# Swapping side chains on a minibinder for D-dopachrome decarboxylase

Our target is human D-dopachrome decarboxylase: PFLELDTNLPANRVPAGLEKRLCAAAASILGKPADRVNVTVRPGLAMALSGSTEPCAQLSISSIGVVGTAEDNRSHSAHFFEFLTKELALGQDRILIRFFPLESWQIGKIGTVMTFL

Our starting minibinder, the first reference: GPPLERVLLRENGWDVEVAFLSPRRLRNGDRIFRVRLRRREGDRVRVARAEAASPADEPIDYAALAEKVAEIVFYGY

Structure prediction before any mutation:
């Protein structure tokens, strides 16, 4: 899984070690090995969410096989919202999550795509 | 249409059916199968789609392909 967390919170307002804790949380929530989870945290961004520049965050989640249905994503969303509201001290109305189902041909590795590995 | 081949994987607590659909061929003769995976998780079934590549200069080994694609889908990225 690939997780990108964008926020307009300044870097000193993002808890230290968040990237590691998000890796562990995503592994548990998505049912994937922790060493297959890649996390990027981007603080201090110029952002508007729902027409407001107040503190907010957007999480993008890309993965093979586990984000392809509404039922699965509803469960994932509930768990990630619980994590994010706690870690970032943001209200639920200031967080959005996007899910991107991936196929093997959409992941490049070692000069090829996962289809051929 | 019906799948060309089905493989049942029952290793390490996996209960996965892998159904291979009609392949497309690349210019070098490699075959790319569309694959449907069904994993039983208690009372629920998780359905996934994937691709599996079979090299042109090798016979098709459906069992090996099924294990590889299931690993990628359920324990990959």
């Amino acid at each position: 899984p690939f997780l990108e967390l964008d926020t307009n919170l300044p870097a000193n307002r993002v808890p230290a070690g968040l990237e590691k804790r998000l890796c562990a949380a995503a592994a548990s929530i998505l049912g994937k090995p922790a060493d297959r989870v890649n996390v990027t945290v981007r603080p201090g961004l110029a952002m508007a969410l729902s027409g407001s520049t107040e503190p907010c965050a957007q999480l993008s989640i890309s993965s093979i096989g586990v984000v392809g249905t509404a039922e699965d994503n509803r469960s994932h969303s509930a768990h990630f919202f619980e994590f994010l509201t706690k870690e970032l001290a943001l209200g639920q109305d200031r967080i959005l999550i996007r899910f991107f189902p991936l196929e093997s041909w959409q992941i490049g590795k070692i000069g090829t795509v996962m289809t051929f590995l | 249409g019906p799948p060309l081949e089905r493989v049942l994987l029952r290793e390490n607590g996996w209960d996965v059916e892998v159904a291979f659909l009609s392949p497309r061929r690349l210019r070098n003769g490699d075959r790319i199968f569309r694959v449907r995976l069904r994993r039983r998780e208690g009372d629920r079934v998780r359905v996934a789609r994937a691709e599996a590549a079979s090299p042109a200069d090798e016979p098709i080994d459906y069992a090996a392909l099924a294990e590889k694609v299931a690993e990628i889908v359920f324990y990959g990225y």

All structures here are predicted, and every verdict on binding is computed from them rather than measured.

## A19E, R39L and A53I

We begin with three swaps in the binder's strands. Ala19 and Arg39 have no lasting contact with the target, while Ala53 rests against the target's Thr115 and Phe116.

Predicted binding is on par with the reference, which we keep. Ile53 meets the same partners, and the other two new residues stay off the target. Contacts elsewhere come and go, so opposing effects could be cancelling.

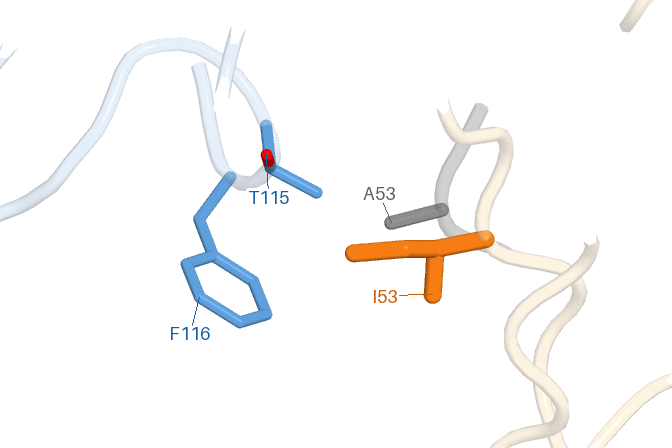
A53I beside the target's Thr115 and Phe116, with the old side chain gray, the new one orange and target residues blue. These views use one predicted model apiece and draw its polar contacts as dashes; the text counts only contacts that most of the models share.

## L26I

Leu26, on the binder's second strand, leans on the target's Phe116. With isoleucine here, modelled binding is essentially unchanged, and the reference stays. Ile26 no longer holds that contact, which suggests it is dispensable or offset by small gains elsewhere.

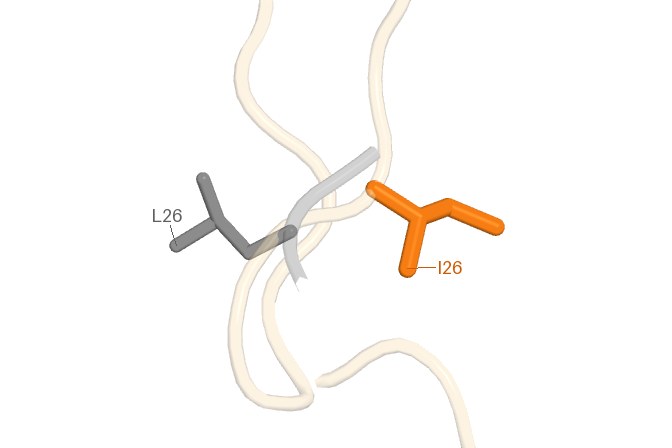
L26I, with the old binder overlaid on the new pose and no target residue near enough to draw.

## L8R, K68R and Y77N

The binder's Leu8 is off the interface, and its helix residue Lys68 touches and hydrogen-bonds to the target's Leu117. Tyr77, at the binder's tip, nestles among the target's Phe2, Arg36, Ile107 and Met114, with hydrogen bonds to Ser63 and Lys109.

Predicted affinity decreases. Arg68 only grazes the target, and Asn77 bonds to the backbone of the target's Arg36 but loses Ile107 and Lys109. The missing aromatic ring is a plausible cause, though this candidate cannot isolate it.

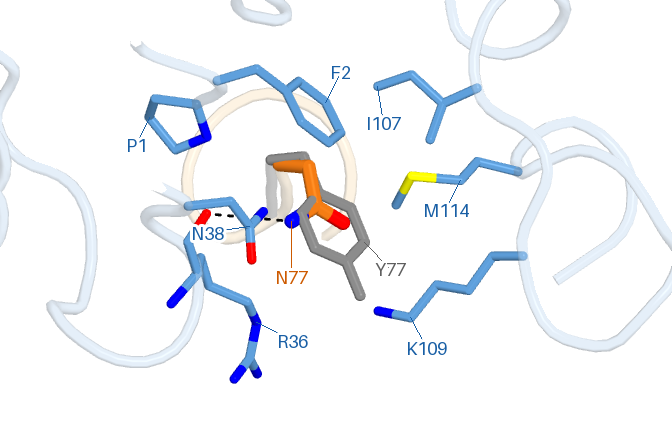
Y77N among target residues including Phe2, Arg36, Ile107 and Lys109.

## A48Q

Now take Ala48, on the binder's fourth strand, which scarcely reaches the target's Gly65. With glutamine here, the computed interface is better, and this candidate becomes the reference.

Gln48 lies against that glycine and hydrogen-bonds to its backbone. Glycine leaves the main chain accessible, so a long side chain ending in an amide probably suits this spot.

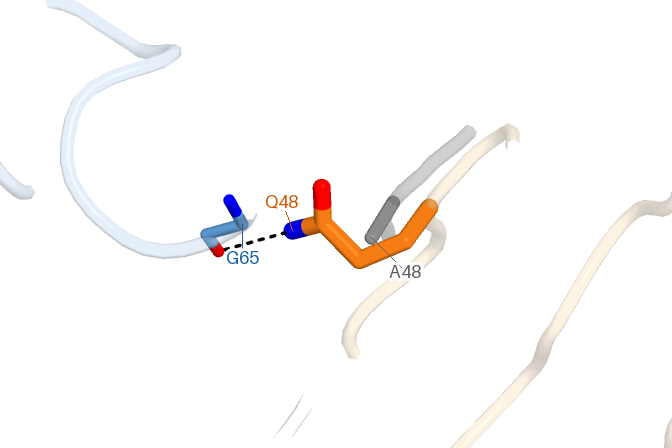
A48Q beside the target's Gly65.

## E51I, A53T and I72M

In our new reference, Glu51 lies against the target's Trp105, and Ala53 against its Thr115 and Phe116. The binder's Ile72 brushes the target's Lys32, Ile64, Ser104 and Met114.

Binding after these swaps is predicted to be worse. Ile51 trades the target's Trp105 for Thr115, Thr53 bonds to that threonine's backbone, and Met72 settles on the target's Ser104 and Met114. Meanwhile the binder's Ile32 leaves the target's Phe116, which may matter, but we cannot blame one swap.

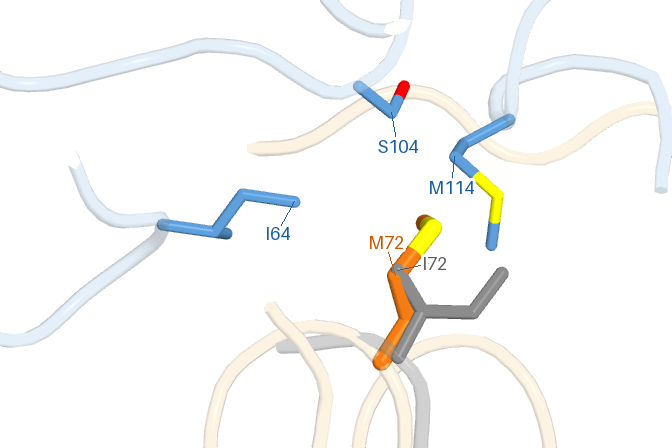
I72M with the target's Ile64, Ser104 and Met114.

## A53I

Here we change only the binder's Ala53, whose methyl group meets the target's Thr115 and Phe116. When isoleucine goes in, predicted binding is greatly weakened.

Ile53 keeps both partners, but the binder's Leu26 and Ile32 lose the target's Phe116, perhaps held away by the added bulk. Remember that our first candidate tolerated this swap, so its cost seems to depend on the surrounding sequence.

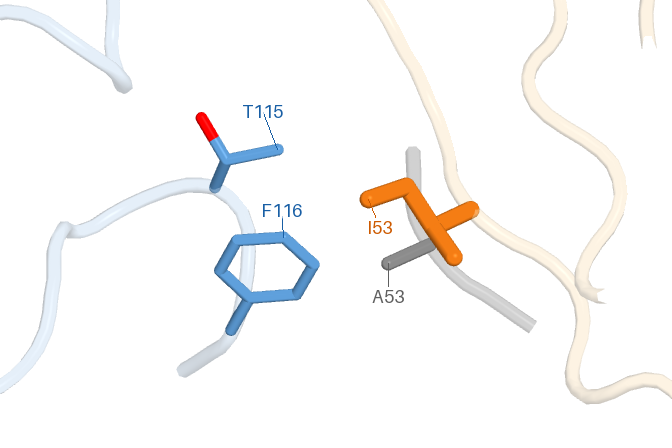
A53I against the target's Thr115 and Phe116.

## E11A, I32V and A50S

On the binder's strands, Glu11 and Ala50 have no regular partner, while Ile32 touches the target's Thr115 and Phe116. Computed affinity increases slightly, and we carry all three swaps forward.

The smaller Val32 retains the target's Phe116, Ser50 just reaches its Ser104, and Ala11 stays clear. These contacts offer no obvious explanation for the small gain.

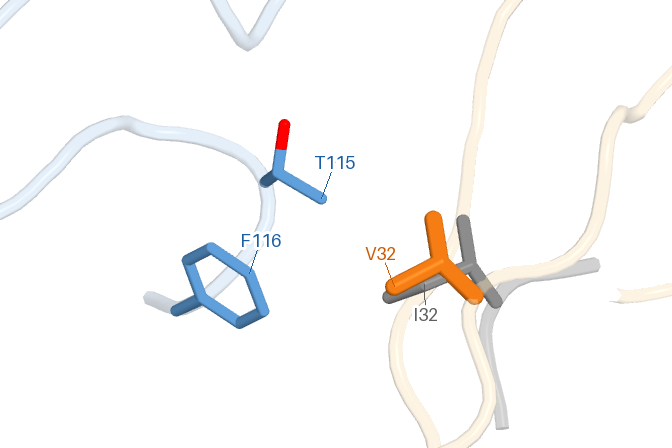
I32V near the target's Thr115 and Phe116.

## L8R, P23V and E41R

Leu8, Pro23 and Glu41 all sit in binder strands without engaging the target. The predicted interface is better than the reference's, so we adopt this candidate.

None of the new residues engages the target either, although the binder's Arg39 gains a hydrogen bond to the backbone of the target's Gly65. The benefit may be indirect, through charge or strand geometry, since valine generally suits a strand better than proline.

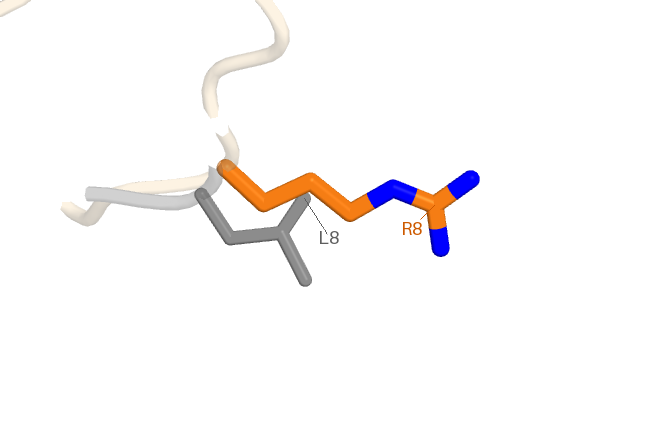
L8R, with no target residue close enough to show.

## V32I, R39L and A53V

The binder's Val32 touches the target's Phe116, Ala53 touches that ring and the neighboring threonine, and Arg39 makes the backbone bond we just met. Modelled binding after these swaps is worse than the reference's.

Leu39 cannot make that bond, and Ile32 only skims the target, while Val53 keeps its partners. Either the lost bond or crowding around the ring could contribute.

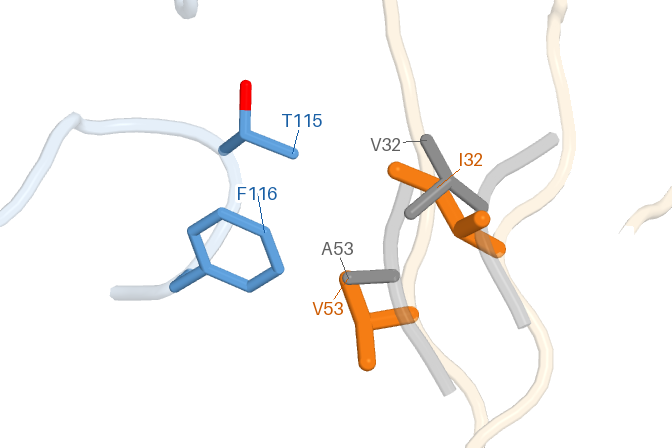
A53V and V32I around the target's Thr115 and Phe116.

## Y77I

Back at the binder's tip, Tyr77 contacts the target's Phe2, Arg36, Ser63, Ile107, Lys109 and Met114. When we introduce isoleucine, predicted binding weakens.

Ile77 keeps the hydrophobic partners, reaches the target's Pro1 and adds backbone hydrogen bonds, yet loses the target's Arg36 and Lys109. So hydrophobicity alone seems insufficient: tyrosine's reach and hydroxyl probably matter too.

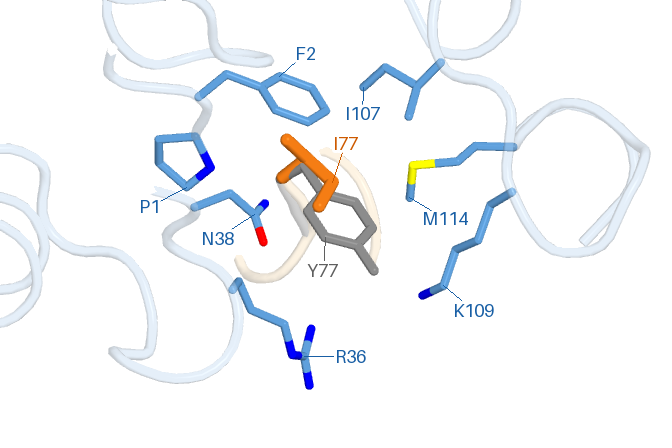
Y77I amid target residues including Pro1, Phe2, Arg36 and Lys109.

## Q48A, K68R and Y77N

This candidate replaces the binder's Gln48, bonded to the target's Gly65; its Lys68, against the target's Leu117; and its Tyr77, in the pocket we just saw. Expected affinity decreases.

Arg68 gains a bond to the leucine's backbone, but Ala48 hardly reaches the glycine, and Asn77 loses the target's Ile107, Lys109 and Met114. Both shortened side chains may share the cost.

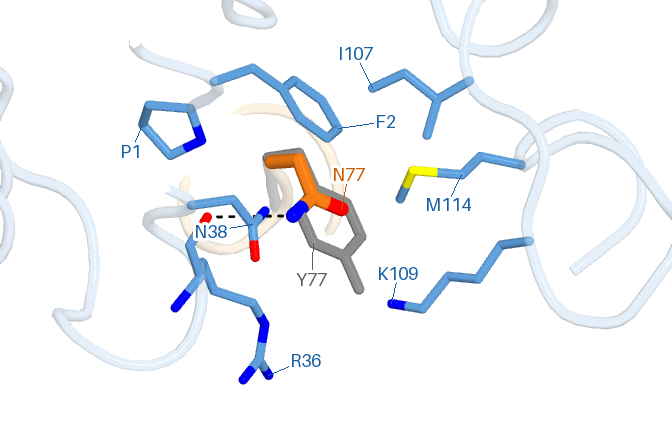
Y77N with target residues including Phe2, Ile107, Lys109 and Met114.

## Q48A

What about replacing only Gln48, the binder's link to the target's Gly65? The computed interface is worse than the reference's.

Alanine loses the hydrogen bond and most of the contact, and a new bond from the binder's Ser50 to the target's Ser104 apparently cannot compensate. This mirrors A48Q and supports a role for the amide.

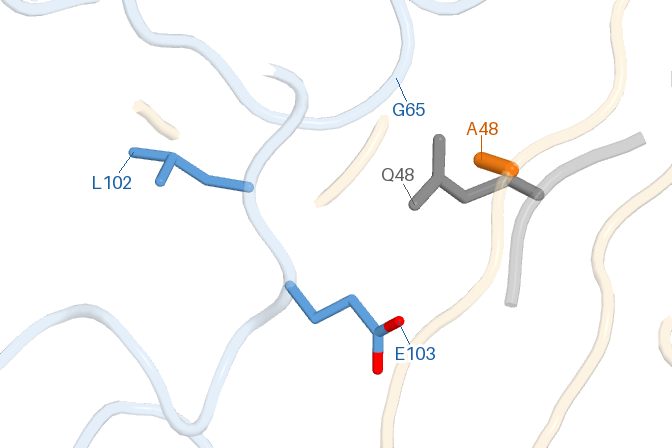
Q48A near the target's Gly65, Leu102 and Glu103.

## V23E, S50A and Y77N

The binder's Val23 is off the interface, Ser50 skims the target's Glu103 and Ser104, and Tyr77 occupies its pocket. Predicted binding after these swaps falls below the reference's.

Glu23 and Ala50 find no partner, Asn77 again loses much of the pocket, and the binder's Gln48 drops its hydrogen bond. Tyrosine's removal is a reasonable suspect, though not the only one.

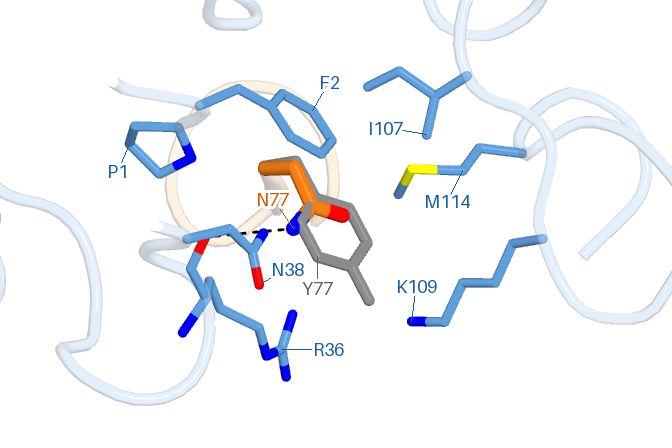
Y77N beside target residues including Phe2, Arg36 and Asn38.

## R39Q, R49E and G76P

The binder's Arg39 bonds to the target's Gly65, and Arg49 brushes the target's Glu103. Gly76, in the binder's tail, lightly touches the target's Pro1, Lys32 and Arg36. With these swaps, modelled binding weakens sharply.

Pro76 meets the target's Met114, but Gln39 and Glu49 disengage, and the hydrogen bonds to the target's Gly65 disappear. Those losses, a stiffened tail or added negative charge near the target's Glu103 could each contribute.

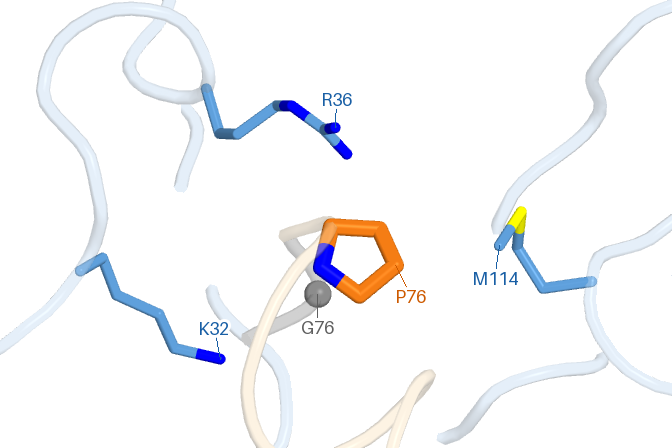
G76P with the target's Lys32, Arg36 and Met114.

## Y75E

Tyr75, on the binder's helix, rests on the target's Pro33. With glutamate here, predicted affinity is maintained, and we keep the reference.

Glu75 gives up the proline, while its backbone bonds to the target's Arg36. Elsewhere, the binder's Arg34 forms a salt bridge with the target's Glu103. This tyrosine, then, appears replaceable.

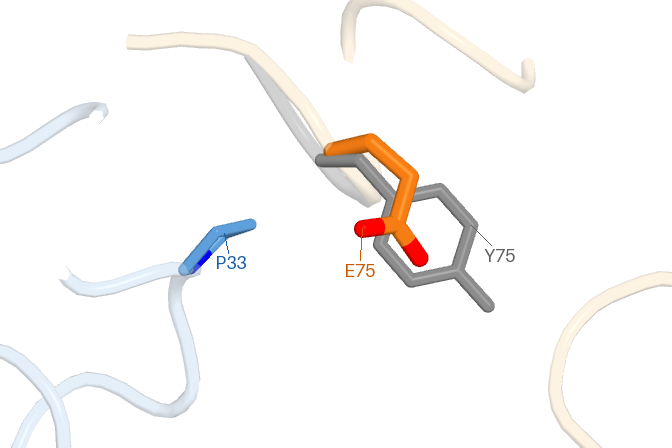
Y75E beside the target's Pro33.

## R39L, E51K and A53R

Along with Arg39, which bonds to the target's Gly65, we change the binder's Glu51 and Ala53, which together cover the target's Trp105, Thr115 and Phe116. Computed binding is far worse than the reference's.

Leu39 disengages, Lys51 and Arg53 both lose the threonine, and the binder's Leu26 and Val32 come off the phenylalanine. That resembles A53I alone and suggests crowding, though the swaps are not separated here.

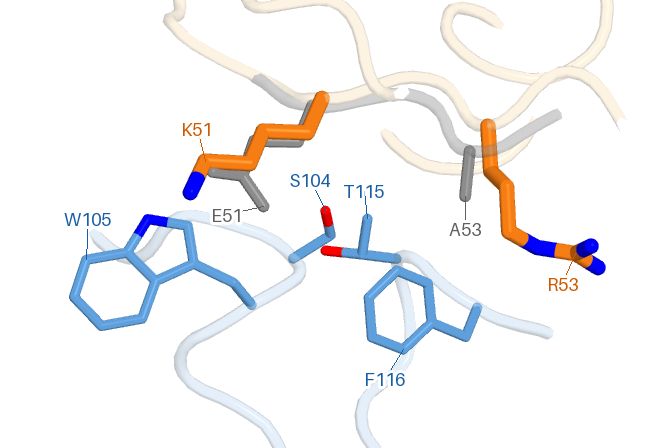
E51K and A53R with the target's Ser104, Trp105, Thr115 and Phe116.

## V32I, Q48A and S50A

The binder's Val32, Gln48 and Ser50 meet, respectively, the target's Phe116, Gly65 and, faintly, Glu103 and Ser104. When all three return to their starting residues, predicted binding is greatly weakened.

Ile32 and Ala50 keep similar contacts, while Ala48 loses its hydrogen bond. The drop exceeds that of Q48A alone, hinting that Val32, Ser50 or both help in ways their own contacts don't reveal.

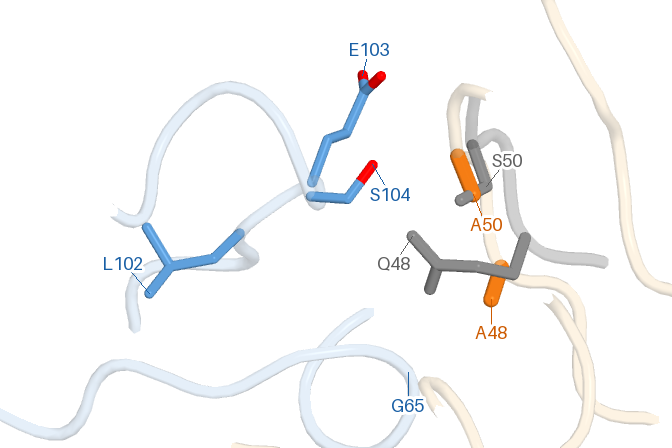
Q48A and S50A near the target's Gly65, Leu102, Glu103 and Ser104.

## Q48A, A53L and Y77N

Here we alter the binder's Gln48, Ala53 and Tyr77, which face the target's Gly65, its Thr115 and Phe116, and its Phe2 pocket, respectively. Predicted affinity decreases steeply.

The binder cannot be placed reliably on the target, so we have no contacts to interpret. Disturbing all these patches together may leave too little to anchor it.

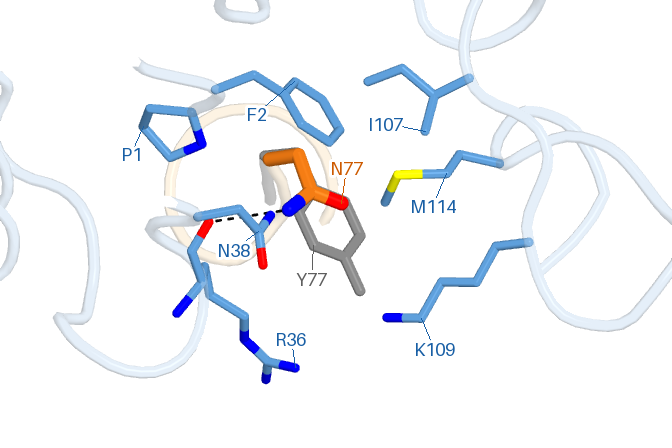
Y77N in an uncertain placement, with target residues including Phe2, Arg36 and Met114.

## Q48Y

Now we put tyrosine in place of the binder's Gln48, which bonds to the target's Gly65. The computed interface is about equal to the reference's, so glutamine stays.

Tyr48 spreads over the target's Ile64, Gly65 and Leu102 and bonds to that leucine's backbone. Reach plus a hydrogen-bonding tip may be what both residues offer and alanine lacks.

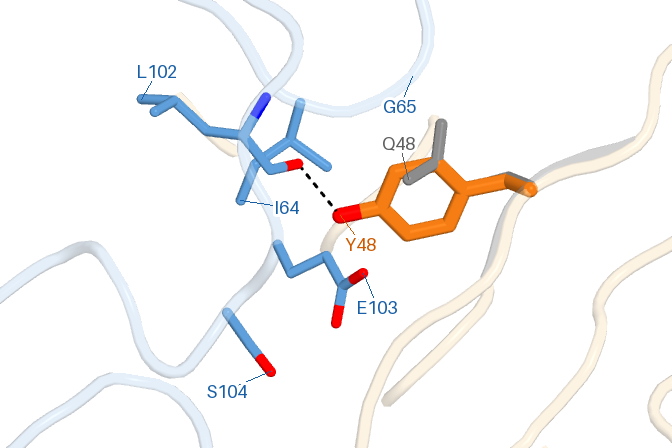
Q48Y with target residues including Ile64, Gly65 and Leu102.

## L8R, E11A, P23V, I32V, E41R, A48Q and A50S together

These are the swaps we have carried forward. Together they give our best design, with a confidently modelled interface and far better predicted binding than the start.

Its sequence: GPPLERVRLRANGWDVEVAFLSVRRLRNGDRVFRVRLRRRRGDRVRVQRSEAASPADEPIDYAALAEKVAEIVFYGY

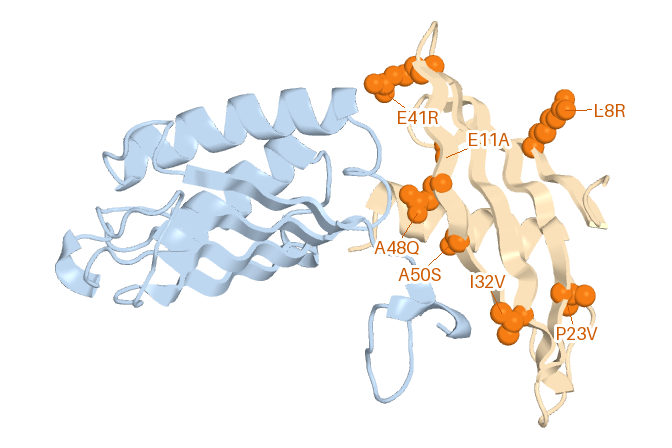
The whole final complex, with the target pale blue, the binder pale orange and side chains that differ from the start as orange spheres.

So what does this target want? The predictions favor tyrosine at binder position 77, with its ring among the target's Phe2, Arg36, Ile107 and Met114 and a hydrogen bond to Lys109. At position 48, they favor a long side chain that can bond to the target's backbone, either glutamine or tyrosine. Against the target's Thr115 and Phe116, they favor a small alanine at 53, with modest hydrophobic residues at 26 and 32 sharing the aromatic ring.

The binder's Arg39, Glu51, Lys68 and Ile72 add supporting contacts, though we only see them changed in groups. Its Arg46 forms a salt bridge with the target's Asp72 and goes untested. Swaps away from the interface can also improve predicted binding.

The predictions argue against replacing Tyr77 with something smaller and against trimming position 48 to alanine. They also warn against bulk at 53, which is tolerated in only one combination we have seen.